Reading a Binding Site One Mutation at a Time: An Antibody Fv on TnpV

The target was the TnpV protein from Eubacteriales, and the binder was an antibody Fv, a VH paired with a VL. Both the structures and the outcomes in this talk were computed by a prediction model, not measured, and real binding may not follow them.

The target sequence, possibly one domain of the protein: MQKLAPHYTDEKTGIAYTLVGDYYLPDFSLAVESEPQEEYVIGRYGRMRANYLKNHRRTLYSGLLMSGKLHEHLHEVEERAMRQVEDIVQHFAKTEGTDERLKAENQMRWVGLMNNYRHCAEEIVLKEVVFE

The starting design, VH then VL: VH: QVQLQQSDAELVKPGASVKISCKASGYTSNDNPTHWAKQKPEQGLEWIGYIDPEIGSTKYNEKFKGKATLTADKSSSTAYMQLNSLTSEDSAVYFCKRFPSYHWGQGTTLTVSS VL: DIQMTQSPASLSVSVGETVTITCRASENVKNARAWYQQKQGKSPQLLVYAKNYLADGVPSRFSGSGSGTQYSLKINSLQSEDFGSYYCQHSYRLPLTFGGGTRLEIK

Here is the predicted structure of the unmutated complex.
């Protein structure tokens, strides 16, 4: 599997691009007169969102890219997805009685149950947040 | 498709015992805990407890200790609740439920009549 | 045990109206809260959980709000299929407890 180059320049226009997540962004949009952004990397959910928009929501993708708001959108989705997964996992754990006592008494069972909850929560969040 | 099938309605005499079953089907894993709840008309829902079939662990609402005994048969994917020393206060609909889908069984109506 | 006080106990409303049902917890249950719907003769169905997230397949006219000490279920633009009983629940610690229920009757 071939690794994507971290930078490239379009020979016709002379515009340089930097790989951010799964997207090449023009370097001038990375250095524009916007307010300083917090240092952050687009994570797994943001990358999945980017791919979903590119393949299934092309009008929205193009609008976000052309307005310079794509990175901000991917970051917002990443944070919302991560928070919702954690909220749902904690709800499942509390409802099912999967607590610190179980962790101390039978760590392997605790891990197995928590993994079940995380898998279920991720499935929900992907459907409702990432692939909407 | 996941499903929880509970045993049929029961009519029993005071002082007797009854065993209600809850059979799971359509799950990829049958290792998740089964919870039980009681519902009397006009009194709403009460949580009874749960059983974890993988490690045999149970937790009970203190109100139901001595009244309810939870067991499970992992090989048949069936959880059981035995209710002892029945009185008219035990007449209710009893539900089971199980993760990962919060599906409830259809309910088992217990009538204790002298 | 954490007591859950639910109001109103019953409510008669017309299709198209907006309804709010409120639950008060005797202790702060934080985000460990849920709402269930139960139609006559049926099992309870989860509506809202884990803060204010809607369960799968629940129409967007349902919404949850509030805090760990007082939280509400709102039904916008009531439909005839929304008739039934509604229960709040906490899962903050064992034993899990439910509110006394709200019977929603279509006028």
């Amino acid at each position: 599997m071939q690794k994507l180059a971290p930078h490239y320049t379009d020979e016709k226009t002379g515009i340089a691009y930097t790989l951010v997540g799964d997207y090449y962004l023009p370097d001038f949009s990375l250095a524009v007169e916007s307010e300083p952004q917090e240092e952050y990397v687009i994570g797994r959910y943001g990358r999945m969102r980017a791919n979903y928009l590119k393949n299934h929501r092309r009008t929205l993708y193009s609008g976000l890219l052309m307005s310079g708001k794509l990175h901000e959108h991917l970051h917002e989705v990443e944070e919302r997805a991560m928070r919702q997964v954690e909220d749902i996992v904690q709800h499942f754990a509390k409802t099912e009685g999967t607590d610190e006592r179980l962790k101390a008494e039978n760590q392997m069972r605790w891990v197995g149950l928590m993994n079940n909850y995380r898998h279920c929560a991720e499935e929900i969040v992907l459907k409702e947040v990432v692939f909407e | 498709q996941v499903q929880l099938q509970q045993s049929d309605a029961e009519l029993v005499k005071p002082g007797a015992s009854v065993k209600i079953s809850c059979k799971a089907s359509g799950y990829t894993s049958n290792d998740n805990p089964t919870h039980w709840a009681k519902q009397k008309p006009e009194q709403g829902l009460e949580w009874i407890g749960y059983i974890d079939p993988e490690i045999g662990s149970t937790k009970y609402n203190e109100k139901f200790k001595g009244k309810a005994t939870l067991t499970a048969d992992k090989s048949s994917s069936t959880a059981y609740m035995q209710l002892n020393s029945l009185t008219s206060e035990d007449s209710a609909v009893y539900f089971c439920k199980r993760f990962p889908s919060y599906h409830w069984g259809q309910g088992t109506t217990l009538t204790v009549s002298s | 045990d954490i007591q859950m006080t639910q109001s109103p106990a019953s409510l008669s409303v017309s299709v198209g109206e907006t309804v709010t049902i409120t639950c008060r917890a005797s202790e702060n249950v934080k985000n460990a809260r849920a709402w269930y719907q139960q139609k006559q003769g049926k099992s309870p169905q989860l509506l809202v959980y884990a803060k204010n997230y809607l369960a799968d397949g629940v129409p967007s006219r349902f919404s949850g709000s509030g805090s760990g000490t007082q939280y509400s279920l709102k039904i916008n633009s009531l439909q005839s299929e929304d008739f039934g009983s509604y229960y709040c629940q906490h899962s903050y610690r064992l034993p899990l407890t439910f509110g006394g229920g709200t019977r929603l009757e279509i006028k």

Residues were counted straight along each chain as shown, so the numbers do not follow an antibody numbering scheme.

The starting Fv sat on a largely helical surface of the target. VH covered one side. In CDR-H3, its Phe99 packed against target Phe92, Glu96, Asn116, Tyr117 and Cys120, while VH Lys97 formed a salt bridge with target Glu96. In CDR-H2, VH Asp52 formed a salt bridge with target Arg109, and the backbone of VH Asp31 in CDR-H1 hydrogen-bonded to that same arginine. VL covered the other side. Its Tyr49 packed on target Ile88 and His91, its Lys51 paired with target Asp87, and its Tyr53 packed on target Gln84, Asp87 and Ile88. This was the first incumbent, and each candidate was built on the incumbent of its moment.

1. The first candidate carried Y53H in CDR-L2 of VL. The mutation was predicted to be severely damaging, and the incumbent stayed. The original Tyr53 had packed on target Gln84, Asp87 and Ile88 and hydrogen-bonded to Asp87. With histidine, the model could not settle on a reliable arrangement of the two proteins, so there were no new contacts to read. A likely reason is that histidine's smaller, more polar ring covered this patch less well.

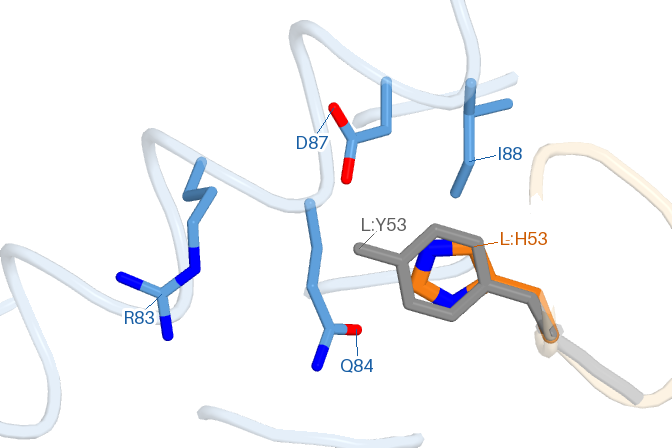
Close-up of Y53H in VL, with the old side chain in gray, the new one in orange, and target residues Arg83, Gln84, Asp87 and Ile88 in blue. Each close-up shows one of several predicted models, with close polar atoms joined by dashes; the text counts only contacts that most of the models share.

2. The next candidate joined two VH mutations, D31N in CDR-H1 + F99P in CDR-H3. Predicted affinity fell steeply, and neither was kept. In the incumbent, Asp31 reached target Arg109 through its backbone, and Phe99 packed against target Phe92, Glu96, Asn116, Tyr117 and Cys120. The model offered no dependable placement for the double mutant. Loss of the large aromatic side chain may have contributed, but the pair alone could not show which mutation did the harm.

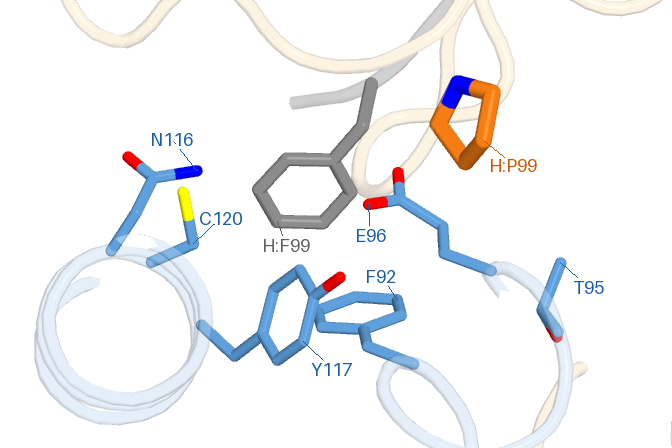
Close-up of F99P in VH, with target residues Phe92, Thr95, Glu96, Asn116, Tyr117 and Cys120.

3. Attention moved to CDR-L1 of VL, with A32D. This candidate scored above the incumbent and replaced it. Alanine 32 had made only slight contact with target Lys94. Aspartate packed on that lysine and formed a salt bridge with it. The natural inference is that a negative charge suited a spot facing a positive one.

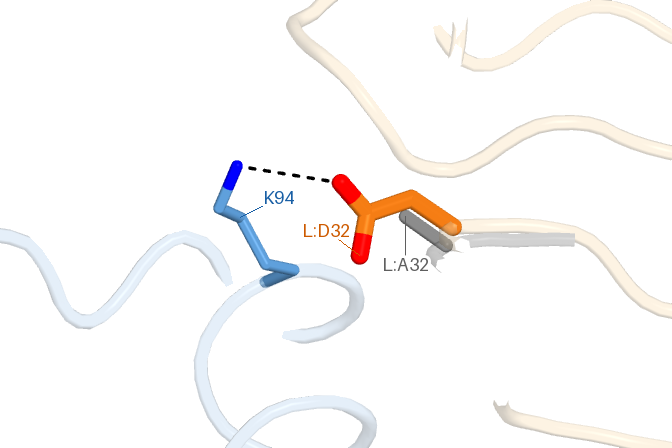
Close-up of A32D in VL, with target residue Lys94.

4. The fourth candidate combined F99L in CDR-H3 of VH + Y53N in CDR-L2 of VL. Together they were expected to reduce affinity drastically, and the incumbent held. Phe99 had packed on target Phe92, Glu96, Asn116, Tyr117 and Cys120; Tyr53 had covered Gln84, Asp87 and Ile88 and hydrogen-bonded to Asp87. Again no trustworthy complex emerged. Both mutations replaced an aromatic ring with a smaller side chain, which may have weakened both sides of the interface, though their shares could not be separated.

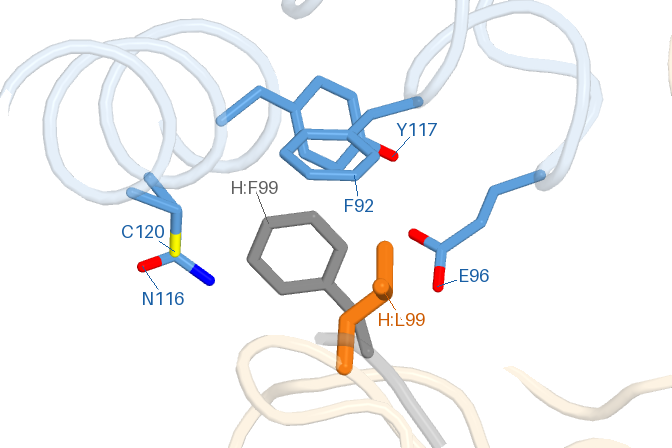
Close-up of F99L in VH, with target residues Phe92, Glu96, Asn116, Tyr117 and Cys120.

5. Here F99P in VH was tried by itself. It scored far below the incumbent, which remained in place. The position had been packing against target Phe92, Glu96, Asn116, Tyr117 and Cys120, and with proline the model once more failed to find a placement it could support. So this mutation was enough on its own for a large predicted loss, without D31N beside it. Proline is small and has no aromatic ring, which probably left this contact poorly filled.

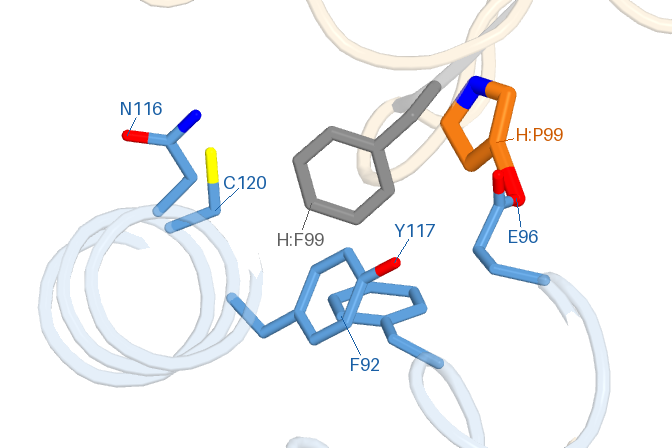
Close-up of F99P in VH as a single mutation, with target residues Phe92, Glu96, Asn116, Tyr117 and Cys120.

6. Y53F in CDR-L2 of VL was the gentlest change yet at that position, since phenylalanine differs from tyrosine only by lacking the hydroxyl group. Even so, it was predicted to be strongly damaging and was not adopted. Phenylalanine still packed on target Gln84 and Ile88, but both the packing and the hydrogen bond to Asp87 were gone. This suggests that the ring was not sufficient here and that the polar hydroxyl mattered too.

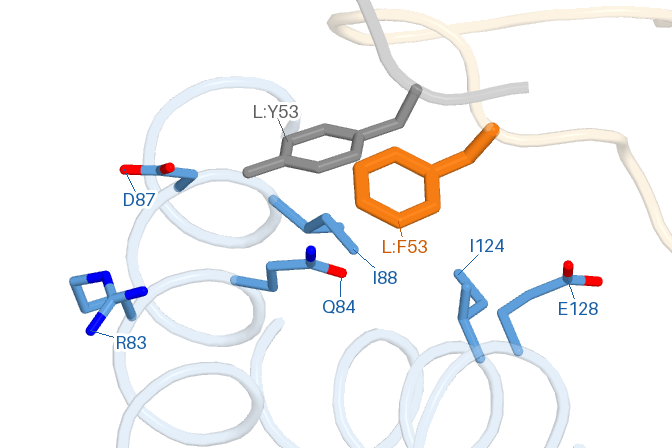
Close-up of Y53F in VL, with target residues Arg83, Gln84, Asp87, Ile88, Ile124 and Glu128.

7. The reverse exchange came next in CDR-H3 of VH: F99Y, which added a hydroxyl. Predicted affinity fell, plainly but less dramatically than with proline, and the incumbent stayed. Tyr99 kept its packing on target Phe92 but lost Glu96, Asn116, Tyr117 and Cys120. Elsewhere, VL Lys51 let go of target Asp87, while VH Tyr50 came to pack on Glu96 and the backbone of VL Tyr92 hydrogen-bonded to Lys94. The added polar group may have fitted poorly in a contact that had been mostly greasy.

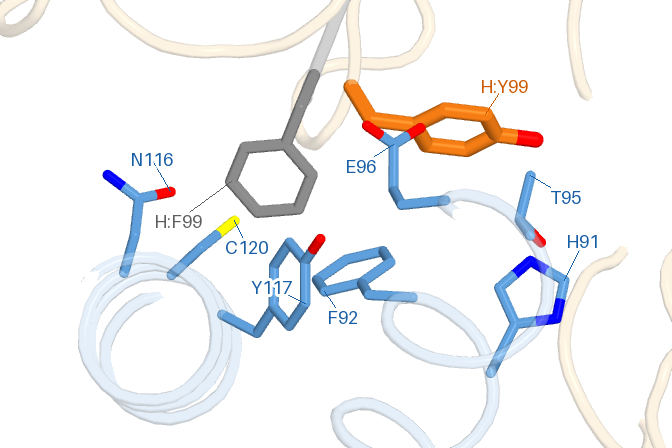
Close-up of F99Y in VH, with target residues His91, Phe92, Thr95, Glu96, Asn116, Tyr117 and Cys120.

8. This candidate paired D31N in CDR-H1 of VH + Y92E in CDR-L3 of VL. The combination was predicted to be advantageous, and both mutations were carried forward. Asn31 kept the backbone hydrogen bond to target Arg109. Position 92, which as tyrosine had made little contact with target Lys94, now formed a salt bridge with it as glutamate. VH Tyr102 also gained packing on Phe92, while the backbone of VL Ala50 lost its hydrogen bond to His91. The new charge pair is a plausible source of the gain, but the two mutations were not tested apart.

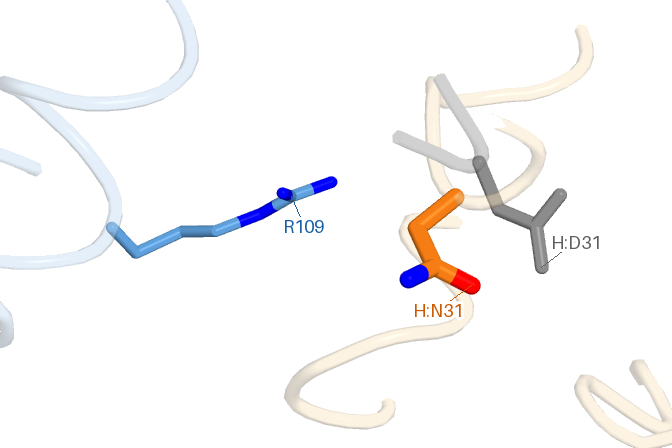
Close-up of D31N in VH, with target residue Arg109.

9. With Glu92 in place, D32A returned VL position 32 to its original alanine. It was predicted to be tolerated, with affinity about level, and the incumbent kept its aspartate. The packing and salt bridge to target Lys94 disappeared, leaving light contact with His91 and Lys94, while the backbone of VL Ala50 regained its hydrogen bond to His91. One reading is that Glu92, already paired with Lys94, made a second negative charge less necessary.

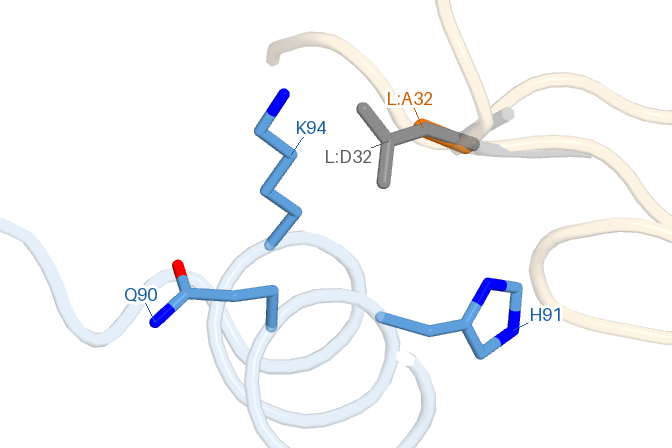
Close-up of D32A in VL, with target residues Gln90, His91 and Lys94.

10. In CDR-L2 of VL, K51N was next. It was expected to reduce affinity, and lysine was retained. Lys51 had packed on target Asp87 and formed a salt bridge with it; asparagine held no lasting contact with the target. The loss fits simple charge chemistry, because asparagine is neutral and shorter and could not replace lysine's positive charge.

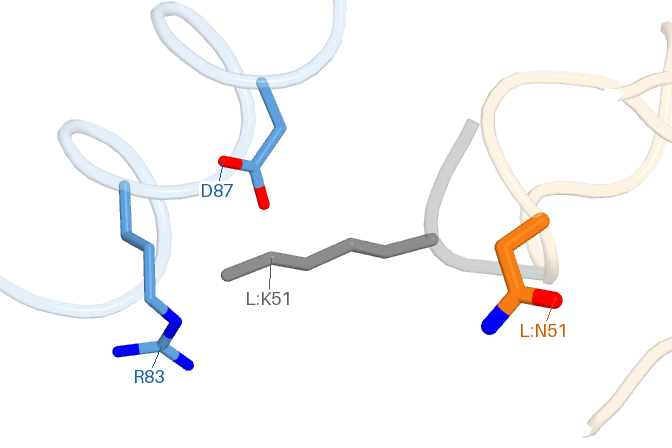
Close-up of K51N in VL, with target residues Arg83 and Asp87.

11. D32R reversed the charge at VL position 32. It scored far below the incumbent and was set aside. The whole binder shifted on the target, and Arg32 formed salt bridges with target Glu78 and Glu79 and a hydrogen bond to the backbone of Val41. Meanwhile, VH His35 lost its hydrogen bond to Glu96, and VH Tyr102 its packing on Phe92. Placing a positive charge where aspartate had met Lys94 probably disfavored the original arrangement.

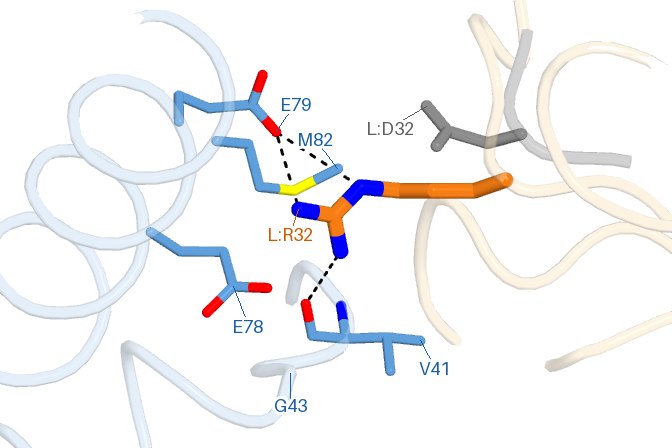
Close-up of D32R in VL, with the old binder laid onto the new pose and target residues Val41, Gly43, Glu78, Glu79 and Met82.

12. Y49R changed a VL framework residue that touched the target. Predicted affinity fell, and tyrosine stayed. Arg49 packed on target His91 and Phe92, whereas Tyr49 had packed on Ile88 and His91. The backbones of VL Asn31 and Glu92 gained hydrogen bonds to His91 and Lys94, but VH Tyr102 lost its packing on Phe92 and VL Lys51 its packing on Asp87. A charged side chain was probably a poorer partner than an aromatic one beside greasy Ile88.

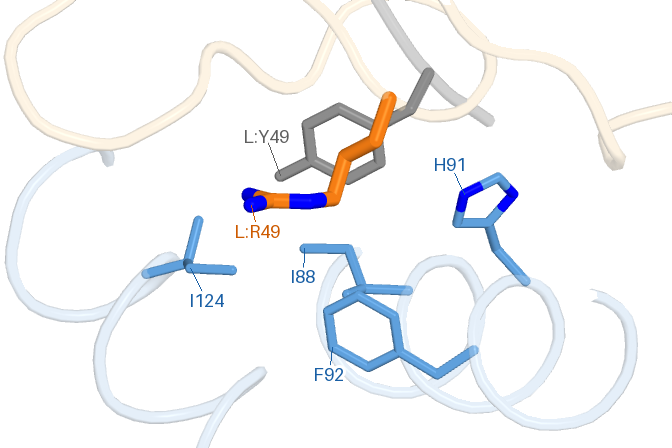
Close-up of Y49R in VL, with target residues Ile88, His91, Phe92 and Ile124.

13. Back in CDR-H3 of VH, F99W offered a larger aromatic. It was predicted to be neutral, and the incumbent was left unchanged. Tryptophan packed on the same target residues as phenylalanine: Phe92, Glu96, Asn116, Tyr117 and Cys120. VH Tyr102 did lose its packing on Phe92. The likely lesson is that a broad, mainly nonpolar ring could do this job in more than one size.

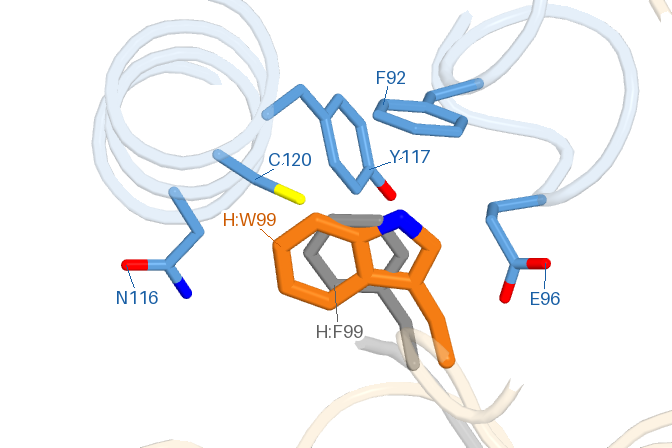
Close-up of F99W in VH, with target residues Phe92, Glu96, Asn116, Tyr117 and Cys120.

14. The next candidate joined I55Y in CDR-H2 of VH + Y49N in the VL framework. It was predicted to be severely damaging, and neither mutation was kept. Tyr55 left target Arg109 for Leu102, Glu105 and Asn106, with a hydrogen bond to Glu105. Asn49 made only faint contact with His91, Phe92 and Ile124, and VL Tyr53 lost its contacts with Asp87. Loss of the aromatic ring at VL 49 may have contributed, but the candidate could not apportion blame.

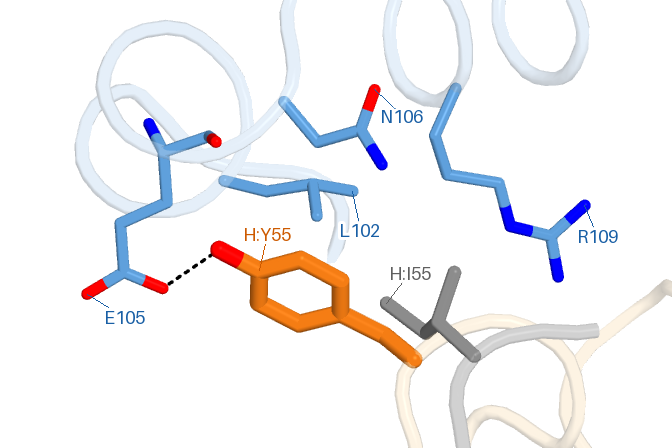
Close-up of I55Y in VH, with target residues Leu102, Glu105, Asn106 and Arg109.

15. P33Y in CDR-H1 of VH + S91H in CDR-L3 of VL followed. Predicted affinity was essentially unchanged, so the incumbent stayed. Tyr33 packed on target Glu96 and Leu113, where proline had made little contact. His91 of VL kept the serine's contacts with target Thr95 and added packing and a hydrogen bond to target His91. However, VH Phe99 lost its packing on Asn116 and Tyr117. Those losses may have offset the gains, though the contacts do not settle it.

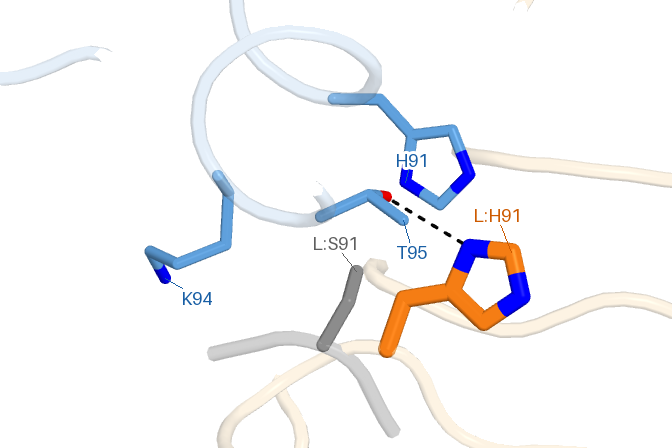
Close-up of S91H in VL, with target residues His91, Lys94 and Thr95.

16. P33I then put a different side chain at the same VH position, on its own. It was expected to enhance affinity and became the new incumbent. Ile33 packed on target Glu96 and Leu113, VH Tyr102 added packing on Thr95, and the backbone of VL Glu92 hydrogen-bonded to Lys94. Phe99 gave up its packing on Asn116. A plausible reason is that a nonpolar side chain suited greasy Leu113.

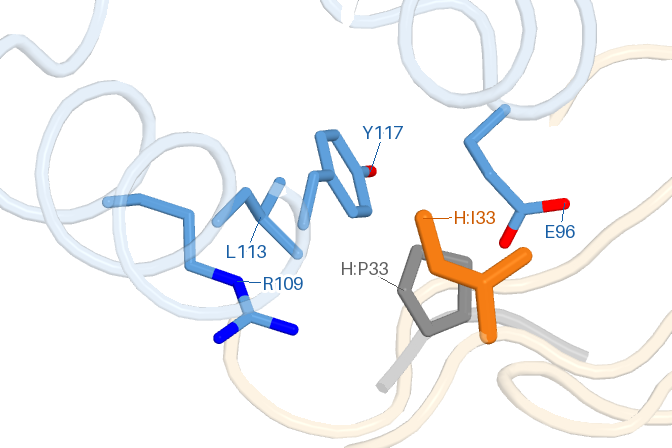
Close-up of P33I in VH, with target residues Glu96, Arg109, Leu113 and Tyr117.

That last candidate was the overall best, with D31N and P33I in VH and A32D and Y92E in VL. Its predicted affinity stood far above that of the starting design.

The final design, VH then VL: VH: QVQLQQSDAELVKPGASVKISCKASGYTSNNNITHWAKQKPEQGLEWIGYIDPEIGSTKYNEKFKGKATLTADKSSSTAYMQLNSLTSEDSAVYFCKRFPSYHWGQGTTLTVSS VL: DIQMTQSPASLSVSVGETVTITCRASENVKNDRAWYQQKQGKSPQLLVYAKNYLADGVPSRFSGSGSGTQYSLKINSLQSEDFGSYYCQHSERLPLTFGGGTRLEIK

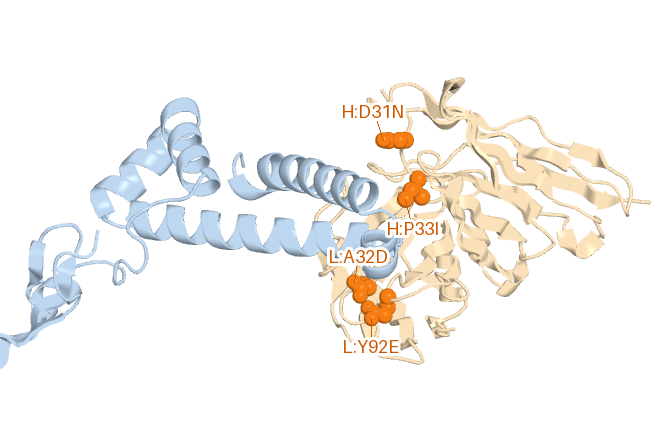
The whole final complex, with the target in pale blue, the binder in pale orange, and side chains that differ from the start shown as orange spheres.

So what did this target want from a binder? The predictions favored a large, mainly nonpolar aromatic at VH 99, facing target Phe92, Glu96, Tyr117 and Cys120. Phenylalanine and tryptophan served about equally, tyrosine was worse, and proline was far worse. Leucine also appeared in a failing candidate, but only alongside another mutation. At VL 53 they favored tyrosine itself, ring and hydroxyl together, against Gln84, Asp87 and Ile88. Histidine and phenylalanine each failed badly there, and asparagine failed in a pair.

Charge mattered on the VL side. Lysine at VL 51 suited target Asp87. Target Lys94 favored negative partners: aspartate at VL 32 helped at first but became dispensable once glutamate stood at VL 92, whose own benefit was never separated from D31N. Arginine at VL 32 was best avoided. At VL 49, tyrosine looked preferable to arginine, and asparagine was doubtful, having been tested only in company.

At VH 33, isoleucine against Glu96 and Leu113 was favored over proline, while tyrosine brought no net gain when paired with S91H. VH Asp52 kept its salt bridge with Arg109 in the final design, but it was never mutated, so its importance remained an inference. Overall, the predictions favored keeping the two aromatic anchors, matching the charges around Asp87 and Lys94, and filling the gap beside Leu113 with a nonpolar side chain.